Mutational analysis of a minibinder against Pyramidobacter glutaredoxin

Target, glutaredoxin from Pyramidobacter: MKVTVYGTMNCPDTVDALREYEARGIGVDFRDIDADIKTLKEFLKLRDTEEVFADARQEHFVGVPCVIREDGSLTLDWESLL

Starting binder: SSARARRLLAALTPAQRRRYERMRAAYPRLVERGKQEAKRAGKDYKAVLAALLEFMERETGVNPSEISAAEIQAFQAVILDVLKQLVEEGKIQ

A model of the two together, with the target as the first chain:
């Protein structure tokens, strides 16, 4: 199983997700929003448009880690894949 | 069910919420700090981000190793909104 993860290493949940996915053999394409402006802009587009972020937008959460499954579906509940 | 966003919302204590409100009230100062750093650092995204994170640490009185996951989500959302504004205004690249 392979996933894409948007997040930041300053977020403990992002760090935990990467560690736990590696331990379970889940392939991760990590997109670090702190690393470059291109990745930040990609994440902002997702956060502004995707339904899974509706609560994050309303309650002013950043919404990381954001996990994209192989089928293109998104979840902010990274533990659900474990 | 146990949606992660709902758990994080429920986890903020009154003290954590007051710190978050101070961050939100500081929004204009965060924007100004970001603009100053963008000017100093040639619009460098990572330099601006570092300056904003440093501002957040000073404003909240906690270092990153002591911030809960719920607090990180809430505090960094303010930073993210500032970054979005700076991108839209062409202040970082």
């Amino acid at each position: 199983m392979k996933v894409t993860v948007y997040g930041t290493m300053n977020c403990p949940d992002t760090v935990d997700a990467l560690r736990e996915y590696e331990a379970r053999g889940i392939g991760v394409d990590f997109r670090d929003i702190d690393a470059d402006i291109k990745t930040l802009k990609e994440f902002l587009k997702l956060r502004d448009t995707e339904e899974v972020f509706a609560d994050a937008r309303q309650e002013h959460f950043v919404g990381v880690p954001c996990v994209i499954r192989e089928d293109g579906s998104l979840t902010l509940d990274w533990e659900s894949l474990l | 069910s146990s949606a992660r966003a709902r758990r994080l919302l429920a986890a903020l204590t009154p003290a954590q919420r007051r710190r978050y409100e101070r961050m939100r009230a500081a929004y204009p100062r965060l924007v100004e700090r970001g603009k100053q750093e963008a000017k100093r650092a040639g619009k460098d995204y990572k330099a601006v981000l570092a300056a904003l994170l440093e501002f957040m640490e000073r404003e909240t009185g906690v270092n990153p190793s002591e911030i809960s996951a719920a607090e990180i989500q809430a505090f960094q959302a303010v930073i993210l909104d500032v970054l979005k504004q700076l991108v839209e205004e062409g202040k970082i690249q």

Computation, not experiment, underlies every structure and every effect on binding reported here.

Trial 1. The predicted effect of p.Leu80Tyr on binding was neutral, and the starting design remained the incumbent. In binder helix 4, Leu80 had rested against target Phe43, Leu44, Arg47 and Val62. Tyrosine kept the Val62 contact but otherwise turned to target Ile33 and Leu40 and hydrogen-bonded to Asp34. The new contacts may have roughly compensated for those given up.

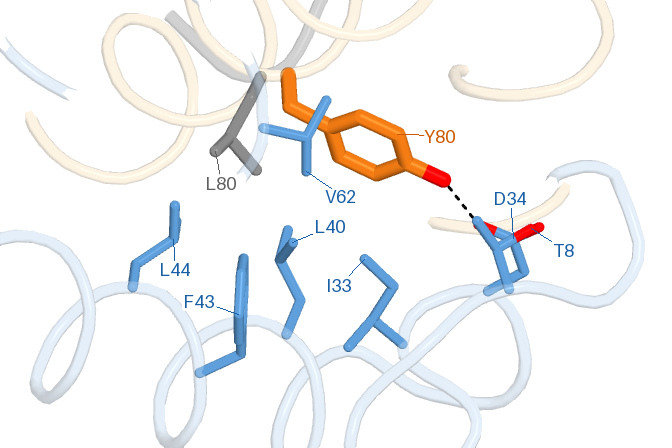
Close-up of p.Leu80Tyr, with the old side chain in gray, the new one in orange, and target residues including Ile33, Asp34, Leu40, Phe43, Leu44 and Val62 in blue. In every panel, a dashed line is a polar contact in that particular model; some don't hold up in repeat predictions, and the text doesn't count them.

Trial 2. In the model, p.Lys46Leu likely disfavored complex formation, and it was not retained. Lys46, in binder helix 3, had only grazed target Asp34 and Ala35. Leucine settled against Ala35, while binder Leu9 and Gln73 lost their packing against target Glu59 and Phe61, respectively. A hydrophobic side chain may have been poorly suited to the edge of this acidic loop.

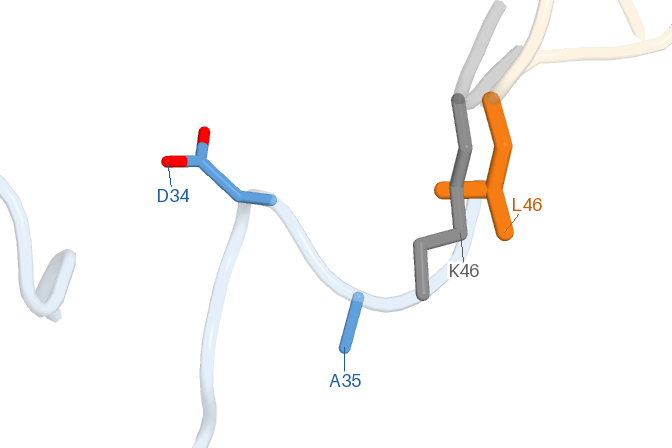
The p.Lys46Leu mutation beside target Asp34 and Ala35.

Trial 3. Adding p.Lys46Trp to the binder was predicted to make binding much weaker, and the incumbent stood. Whereas lysine had lain at the fringe of target Asp34 and Ala35, the variant could not be placed reliably on the target. A bulky, rigid indole was plausibly even harder to accommodate there than leucine.

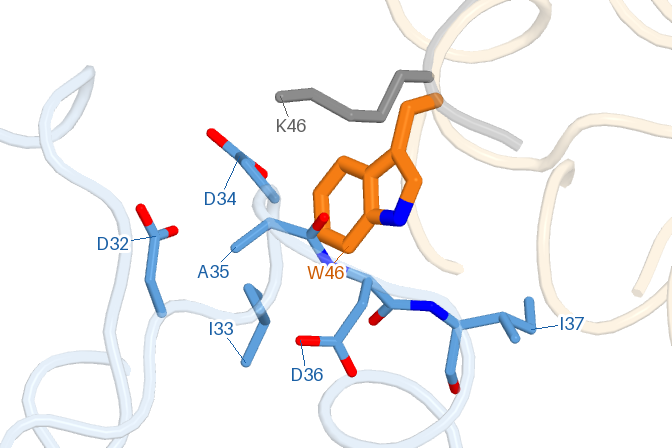
The p.Lys46Trp variant superimposed on the incumbent's pose, with target residues Asp32 to Ile37.

Trial 4. The p.Lys84Tyr/p.Gln93Asp variant's computed affinity for the target decreased, and neither mutation was kept. In binder helix 4, Tyr84 preserved the lysine's contact with target Leu44 but replaced its salt bridge to target Asp48 with packing and a hydrogen bond. The binder's terminal residue 93 only skimmed target Ile37 in either form. Loss of the charge pair was a reasonable explanation, although neither mutation was tested alone.

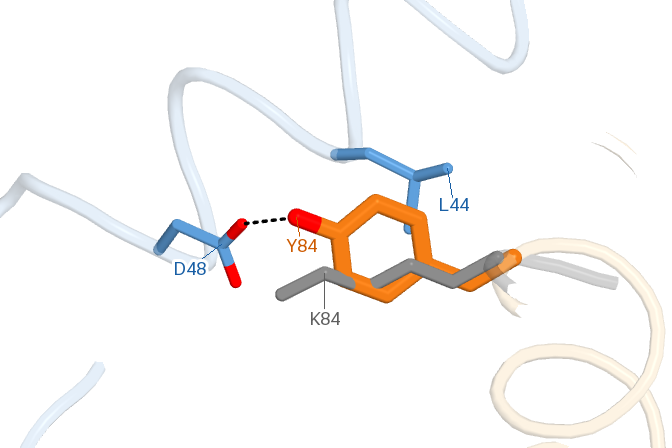
The p.Lys84Tyr mutation with target Leu44 and Asp48.

Trial 5. Binding was modelled for p.Tyr45Trp/p.Gln73Tyr, which hurt it severely and was discarded. Tyr45, in binder helix 3, had hydrogen-bonded to the backbone of target Ile33 and nestled among Asp34, Asp36, Ile37 and Leu40. Gln73, in helix 4, had contacted target Phe61 and hydrogen-bonded to the backbone from Val62 to Val64. The variant had no dependable binding geometry, and enlarging either closely fitted side chain could have been responsible.

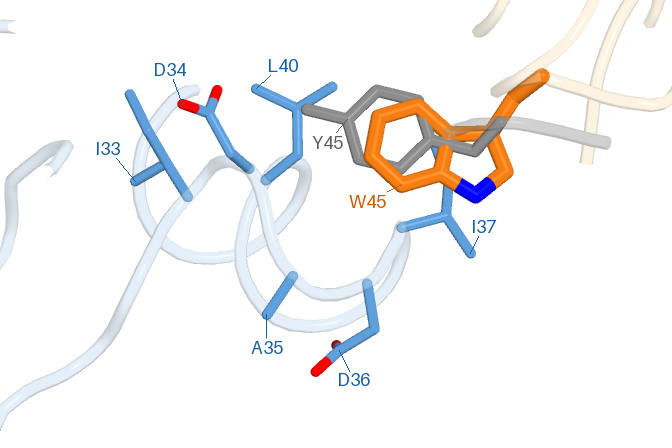
The p.Tyr45Trp mutation with target Ile33 to Ile37 and Leu40.

Trial 6. The predicted effect of p.Tyr45Asp/p.Ala74Ile on binding was strongly detrimental, and the pair was dropped. Ala74, in binder helix 4, had made only marginal contact with target His60, and the variant's placement was too uncertain to assign new contacts. Exchanging the Tyr45 ring for a carboxylate near target Asp34 and Asp36 probably cost packing and added repulsion, though a contribution from Ile74 could not be excluded.

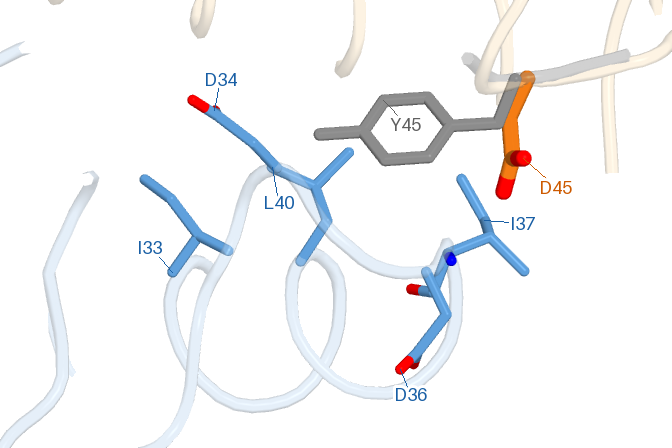
The p.Tyr45Asp mutation, with the variant overlaid on the incumbent's pose, beside target Ile33, Asp34, Asp36, Ile37 and Leu40.

Trial 7. By prediction, p.Tyr20Trp likely left complex formation unaffected, and the incumbent was unchanged. Tyr20, in binder helix 2, had lightly brushed target Glu59 and His60, whereas tryptophan found no consistent partner. Binder Leu9 also lost contact with target Glu59. These peripheral contacts apparently contributed little in this design.

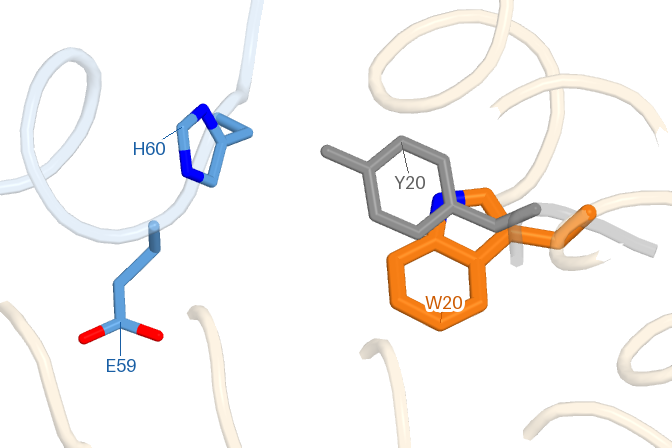
The p.Tyr20Trp mutation near target Glu59 and His60.

Trial 8. Adding p.Arg4Met to the binder was expected to make binding no different, and it was not adopted. Arg4, in binder helix 1, had formed salt bridges with target Asp13 and Glu79, while methionine made no persistent contact. Those charge pairs thus appeared dispensable, perhaps because their attraction scarcely repaid the cost of displacing water.

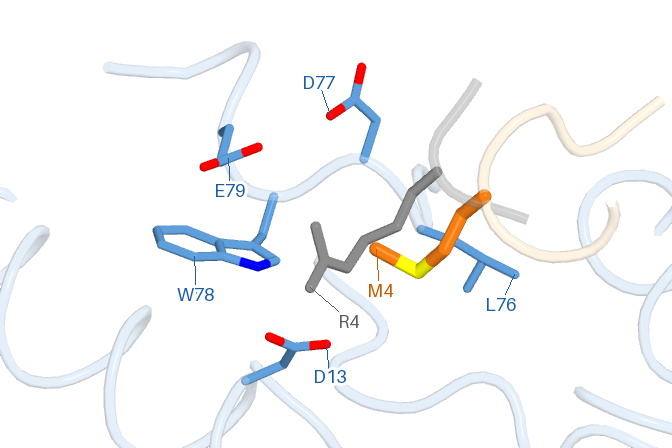
The p.Arg4Met mutation with target Asp13 and Leu76 to Glu79.

Trial 9. The p.Leu8Ser/p.Leu49Phe variant's predicted affinity decreased, and it was set aside. In binder helix 1, serine retained little of the contact between Leu8 and target Phe61. In helix 3, Phe49 lay against target Asp34 as leucine had. Binder Arg4 also lost its salt bridge to target Asp13, and binder Leu80 its contact with target Phe43. Reduced burial of Phe61 was a possible cause, but the mutations were not separated.

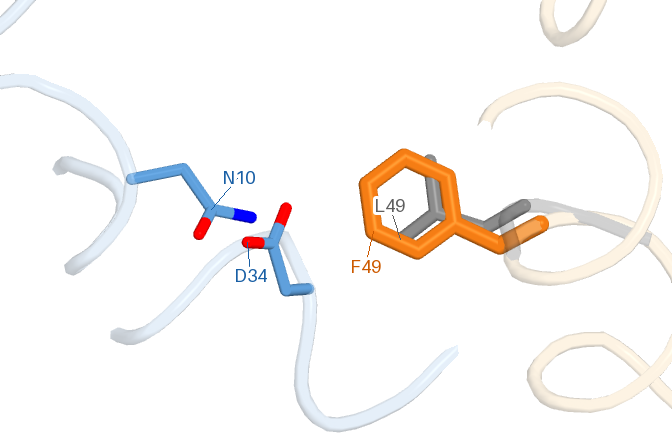
The p.Leu49Phe mutation beside target Asn10 and Asp34.

Trial 10. Binding was computed for p.Lys46Glu/p.Leu53Ile, which neither helped nor hurt it and was not carried forward. In binder helix 3, Glu46 stayed at the margin of target Asp34 and Ala35, and Ile53 lost the leucine's faint contact with target Asn10. Tolerance of a charge reversal, set against the leucine and tryptophan results, suggested that position 46 needed polarity more than a particular charge.

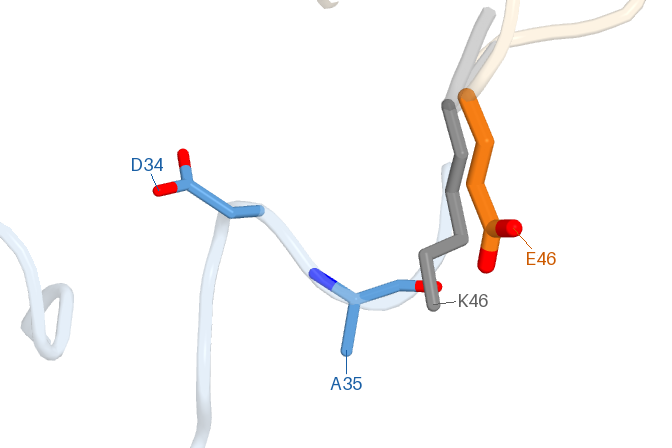
The p.Lys46Glu mutation with target Asp34 and Ala35.

Trial 11. The modelled effect of p.Tyr45Ile on binding was highly detrimental, so tyrosine stayed. No trustworthy arrangement of the complex emerged, and here the loss was attributable to binder position 45 alone. A short, branched side chain presumably could neither reach the backbone of target Ile33 nor reproduce the ring's packing against Asp34, Asp36, Ile37 and Leu40.

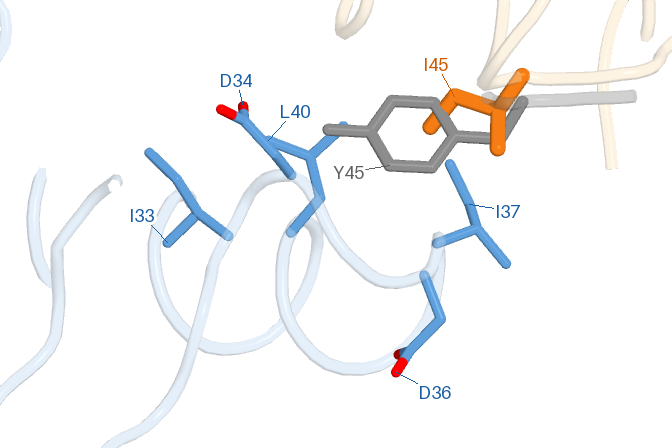
The p.Tyr45Ile mutation among target Ile33, Asp34, Asp36, Ile37 and Leu40.

Trial 12. In the model, p.Ala5Thr likely favored complex formation, and this variant became the incumbent. Ala5, in binder helix 1, had hardly reached target Phe61. Threonine pressed against both Phe61 and target Asp55, and binder Tyr20 also gained contact with Phe61. The somewhat larger, β-branched side chain appeared to fill space that alanine had left beside the aromatic ring.

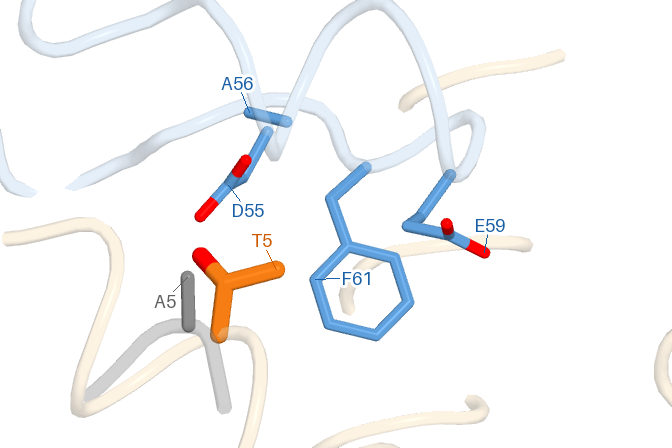
The p.Ala5Thr mutation with target Asp55, Ala56, Glu59 and Phe61.

Trial 13. Adding p.Tyr45Phe to the new incumbent was predicted to make binding weaker, and it was rejected. The ring still lay along target Asp34 to Ile37 and Leu40, but the hydrogen bond to the Ile33 backbone disappeared with the hydroxyl. Binder Lys46 gained a hydrogen bond to the target Asp34 backbone, while binder Ser2 and Thr5 parted from target Asp55 and Phe61, respectively. The milder penalty than with isoleucine suggested that both ring and hydroxyl contributed.

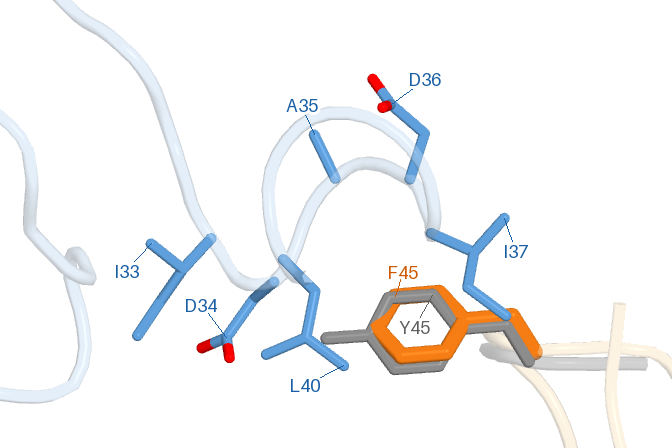
The p.Tyr45Phe mutation alongside target Ile33 to Ile37 and Leu40.

Trial 14. The p.Thr5Lys/p.Arg24His variant's computed affinity decreased, and the incumbent was retained. Binder Lys5 touched target Glu59 and Phe61 but no longer Asp55. In helix 2, His24 lost the arginine's hydrogen bond and packing with target His60. Salt bridges from binder Arg4 to target Glu79 and from binder Arg6 to target Asp55 also disappeared. Either a poorer fit of helix 1 or the release of His60 could have explained the decline.

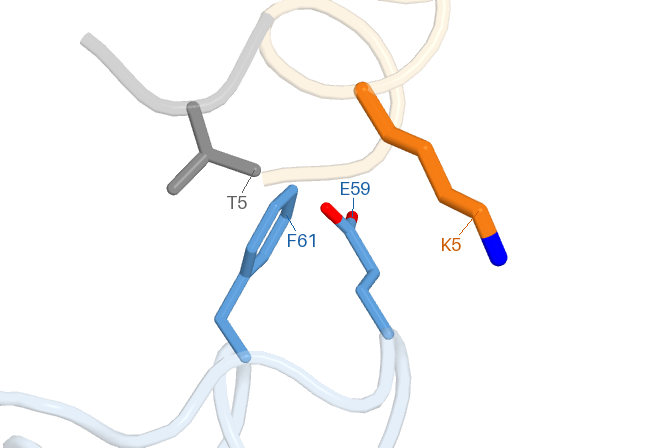
The p.Thr5Lys mutation, with the old binder superimposed on the new pose, near target Glu59 and Phe61.

Trial 15. Binding was modelled for p.Thr5Ile/p.Ala70Gly, which left it essentially unchanged and was not adopted. Binder Ile5 kept the contacts with target Asp55 and Phe61 and added Ala56 and Leu76, while residue 70, in helix 4, remained marginal to Phe61. Binder Leu8 and Arg24 lost packing against target Phe61 and His60, respectively, possibly offsetting the gains. The result was consistent with position 5 accepting either β-branched residue.

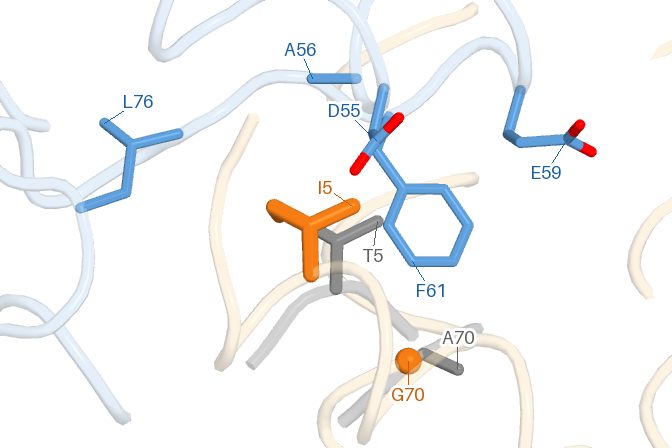
The p.Thr5Ile/p.Ala70Gly mutations with target Asp55, Ala56, Glu59, Phe61 and Leu76.

Trial 16. The predicted effect of p.Ser1Leu/p.Ala70Trp on binding was detrimental, and neither mutation was kept. Binder Trp70 reached target Phe61 more fully than alanine had, but the N-terminal leucine lost serine's slight contact with target Thr75 to Asp77. Binder Ser2 and Thr5 no longer rested against target Asp55, and binder Arg4 lost its pairing with target Glu79. Either mutation may have unsettled helix 1.

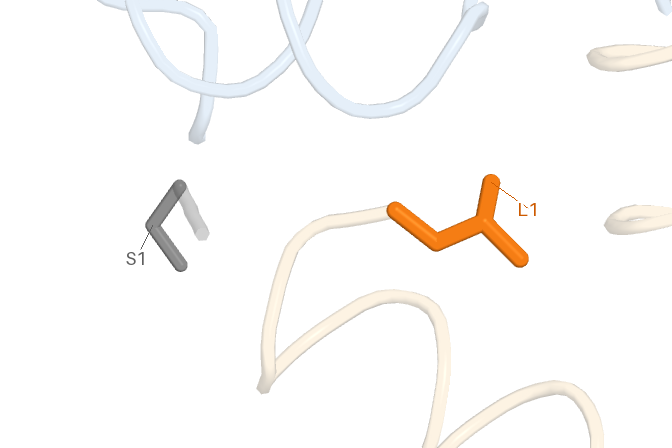
The p.Ser1Leu mutation, with the old binder overlaid on the new pose and no target residue near enough to draw.

Trial 17. By prediction, p.Glu57Phe likely disfavored complex formation, and it was discarded. Neither side chain at this position in binder helix 3 engaged the target consistently, so direct contacts did not explain the result. The effect may have been indirect: binder Thr5 and Arg6 lost their interactions with target Asp55, and binder Glu88 approached the like-charged target Asp48.

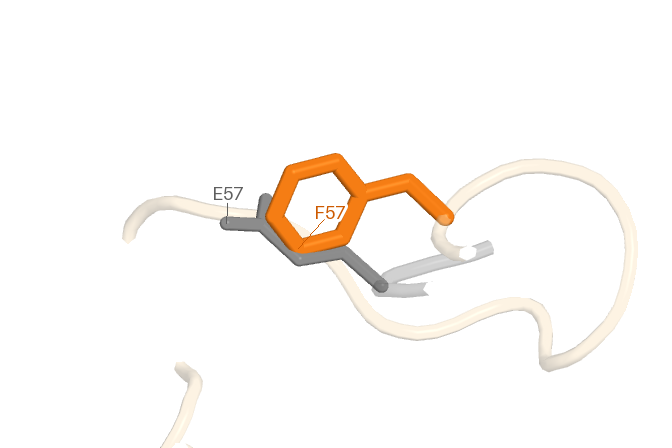
The p.Glu57Phe mutation, with no target residue close enough to be shown.

Trial 18. Adding p.Gln93Arg to the binder was expected to make no difference to binding, and the incumbent stood. Like glutamine, the C-terminal arginine made only glancing contact with target Ile37, and its charge found no partner on the target. A hydrogen bond from binder Ser2 to target Asp55 was lost without evident cost.

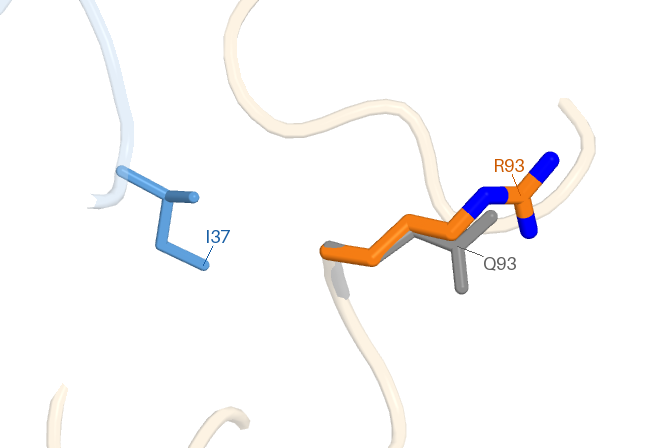
The p.Gln93Arg mutation near target Ile37.

Trial 19. The p.Ile67Leu/p.Ala74Asn variant's predicted affinity increased, and it became the incumbent. Binder loop residue 67 had no stable target contact before or after. In helix 4, Ala74 had only skirted target His60 and Phe61, whereas asparagine hydrogen-bonded to the backbone of Glu59 and His60 and lay against Phe61. Binder Tyr20 shifted from target Glu59 and Phe61 to hydrogen-bond with His60, as binder Arg24 ceased to do so, and binder Arg7 gained a salt bridge to target Glu79. An amide satisfying exposed backbone groups was a plausible source of the gain, but Asn74 was not tested apart from Leu67.

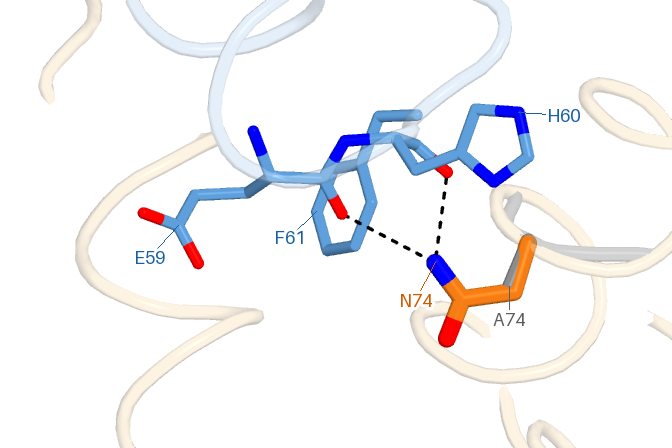
The p.Ala74Asn mutation with target Glu59, His60 and Phe61.

The best design overall carried p.Ala5Thr/p.Ile67Leu/p.Ala74Asn. Its predicted binding was far better than that of the starting design, and its interface was modelled with confidence.

Final binder: SSARTRRLLAALTPAQRRRYERMRAAYPRLVERGKQEAKRAGKDYKAVLAALLEFMERETGVNPSELSAAEIQNFQAVILDVLKQLVEEGKIQ

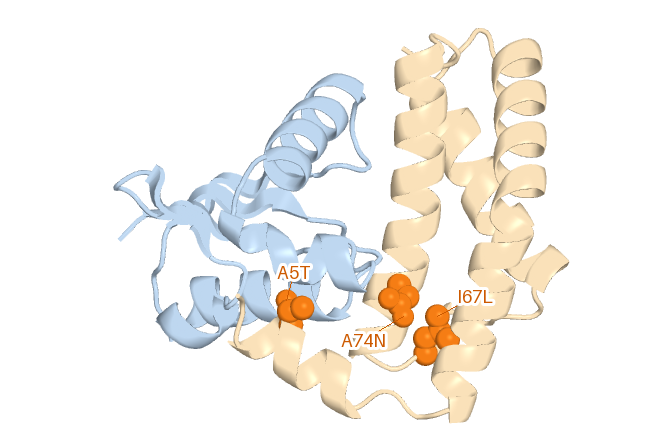
The whole final complex, with the target in pale blue, the binder in pale orange and the side chains that differ from the start as orange spheres.

Taken together, the predictions favored tyrosine at binder position 45, with its ring against target Asp34, Asp36, Ile37 and Leu40 and its hydroxyl bonded to the Ile33 backbone. They also favored surrounding target Phe61 and its neighbors. Packing there came from a compact β-branched residue at binder position 5, together with Leu8, Leu9 and Ala77. Hydrogen bonds to the target backbone came from the amide residues Gln73 and Asn74, the latter assessed only alongside Leu67.

Along binder helix 4, position 80 accepted leucine or tyrosine, and the favored designs kept Lys84 opposite target Asp48. Binder Ile72, Leu83, Val87 and Ile92 supplied further nonpolar contacts but were never varied, while Arg4 and Gln93 each tolerated a replacement. The predictions argued against replacing Tyr45, even with phenylalanine, and against hydrophobic residues in place of binder Lys46 or Glu57. With less certainty, because the mutations came in pairs, they also argued against shrinking Leu8, removing the charge of Lys84, or placing long or bulky side chains at binder positions 5, 70 and 73.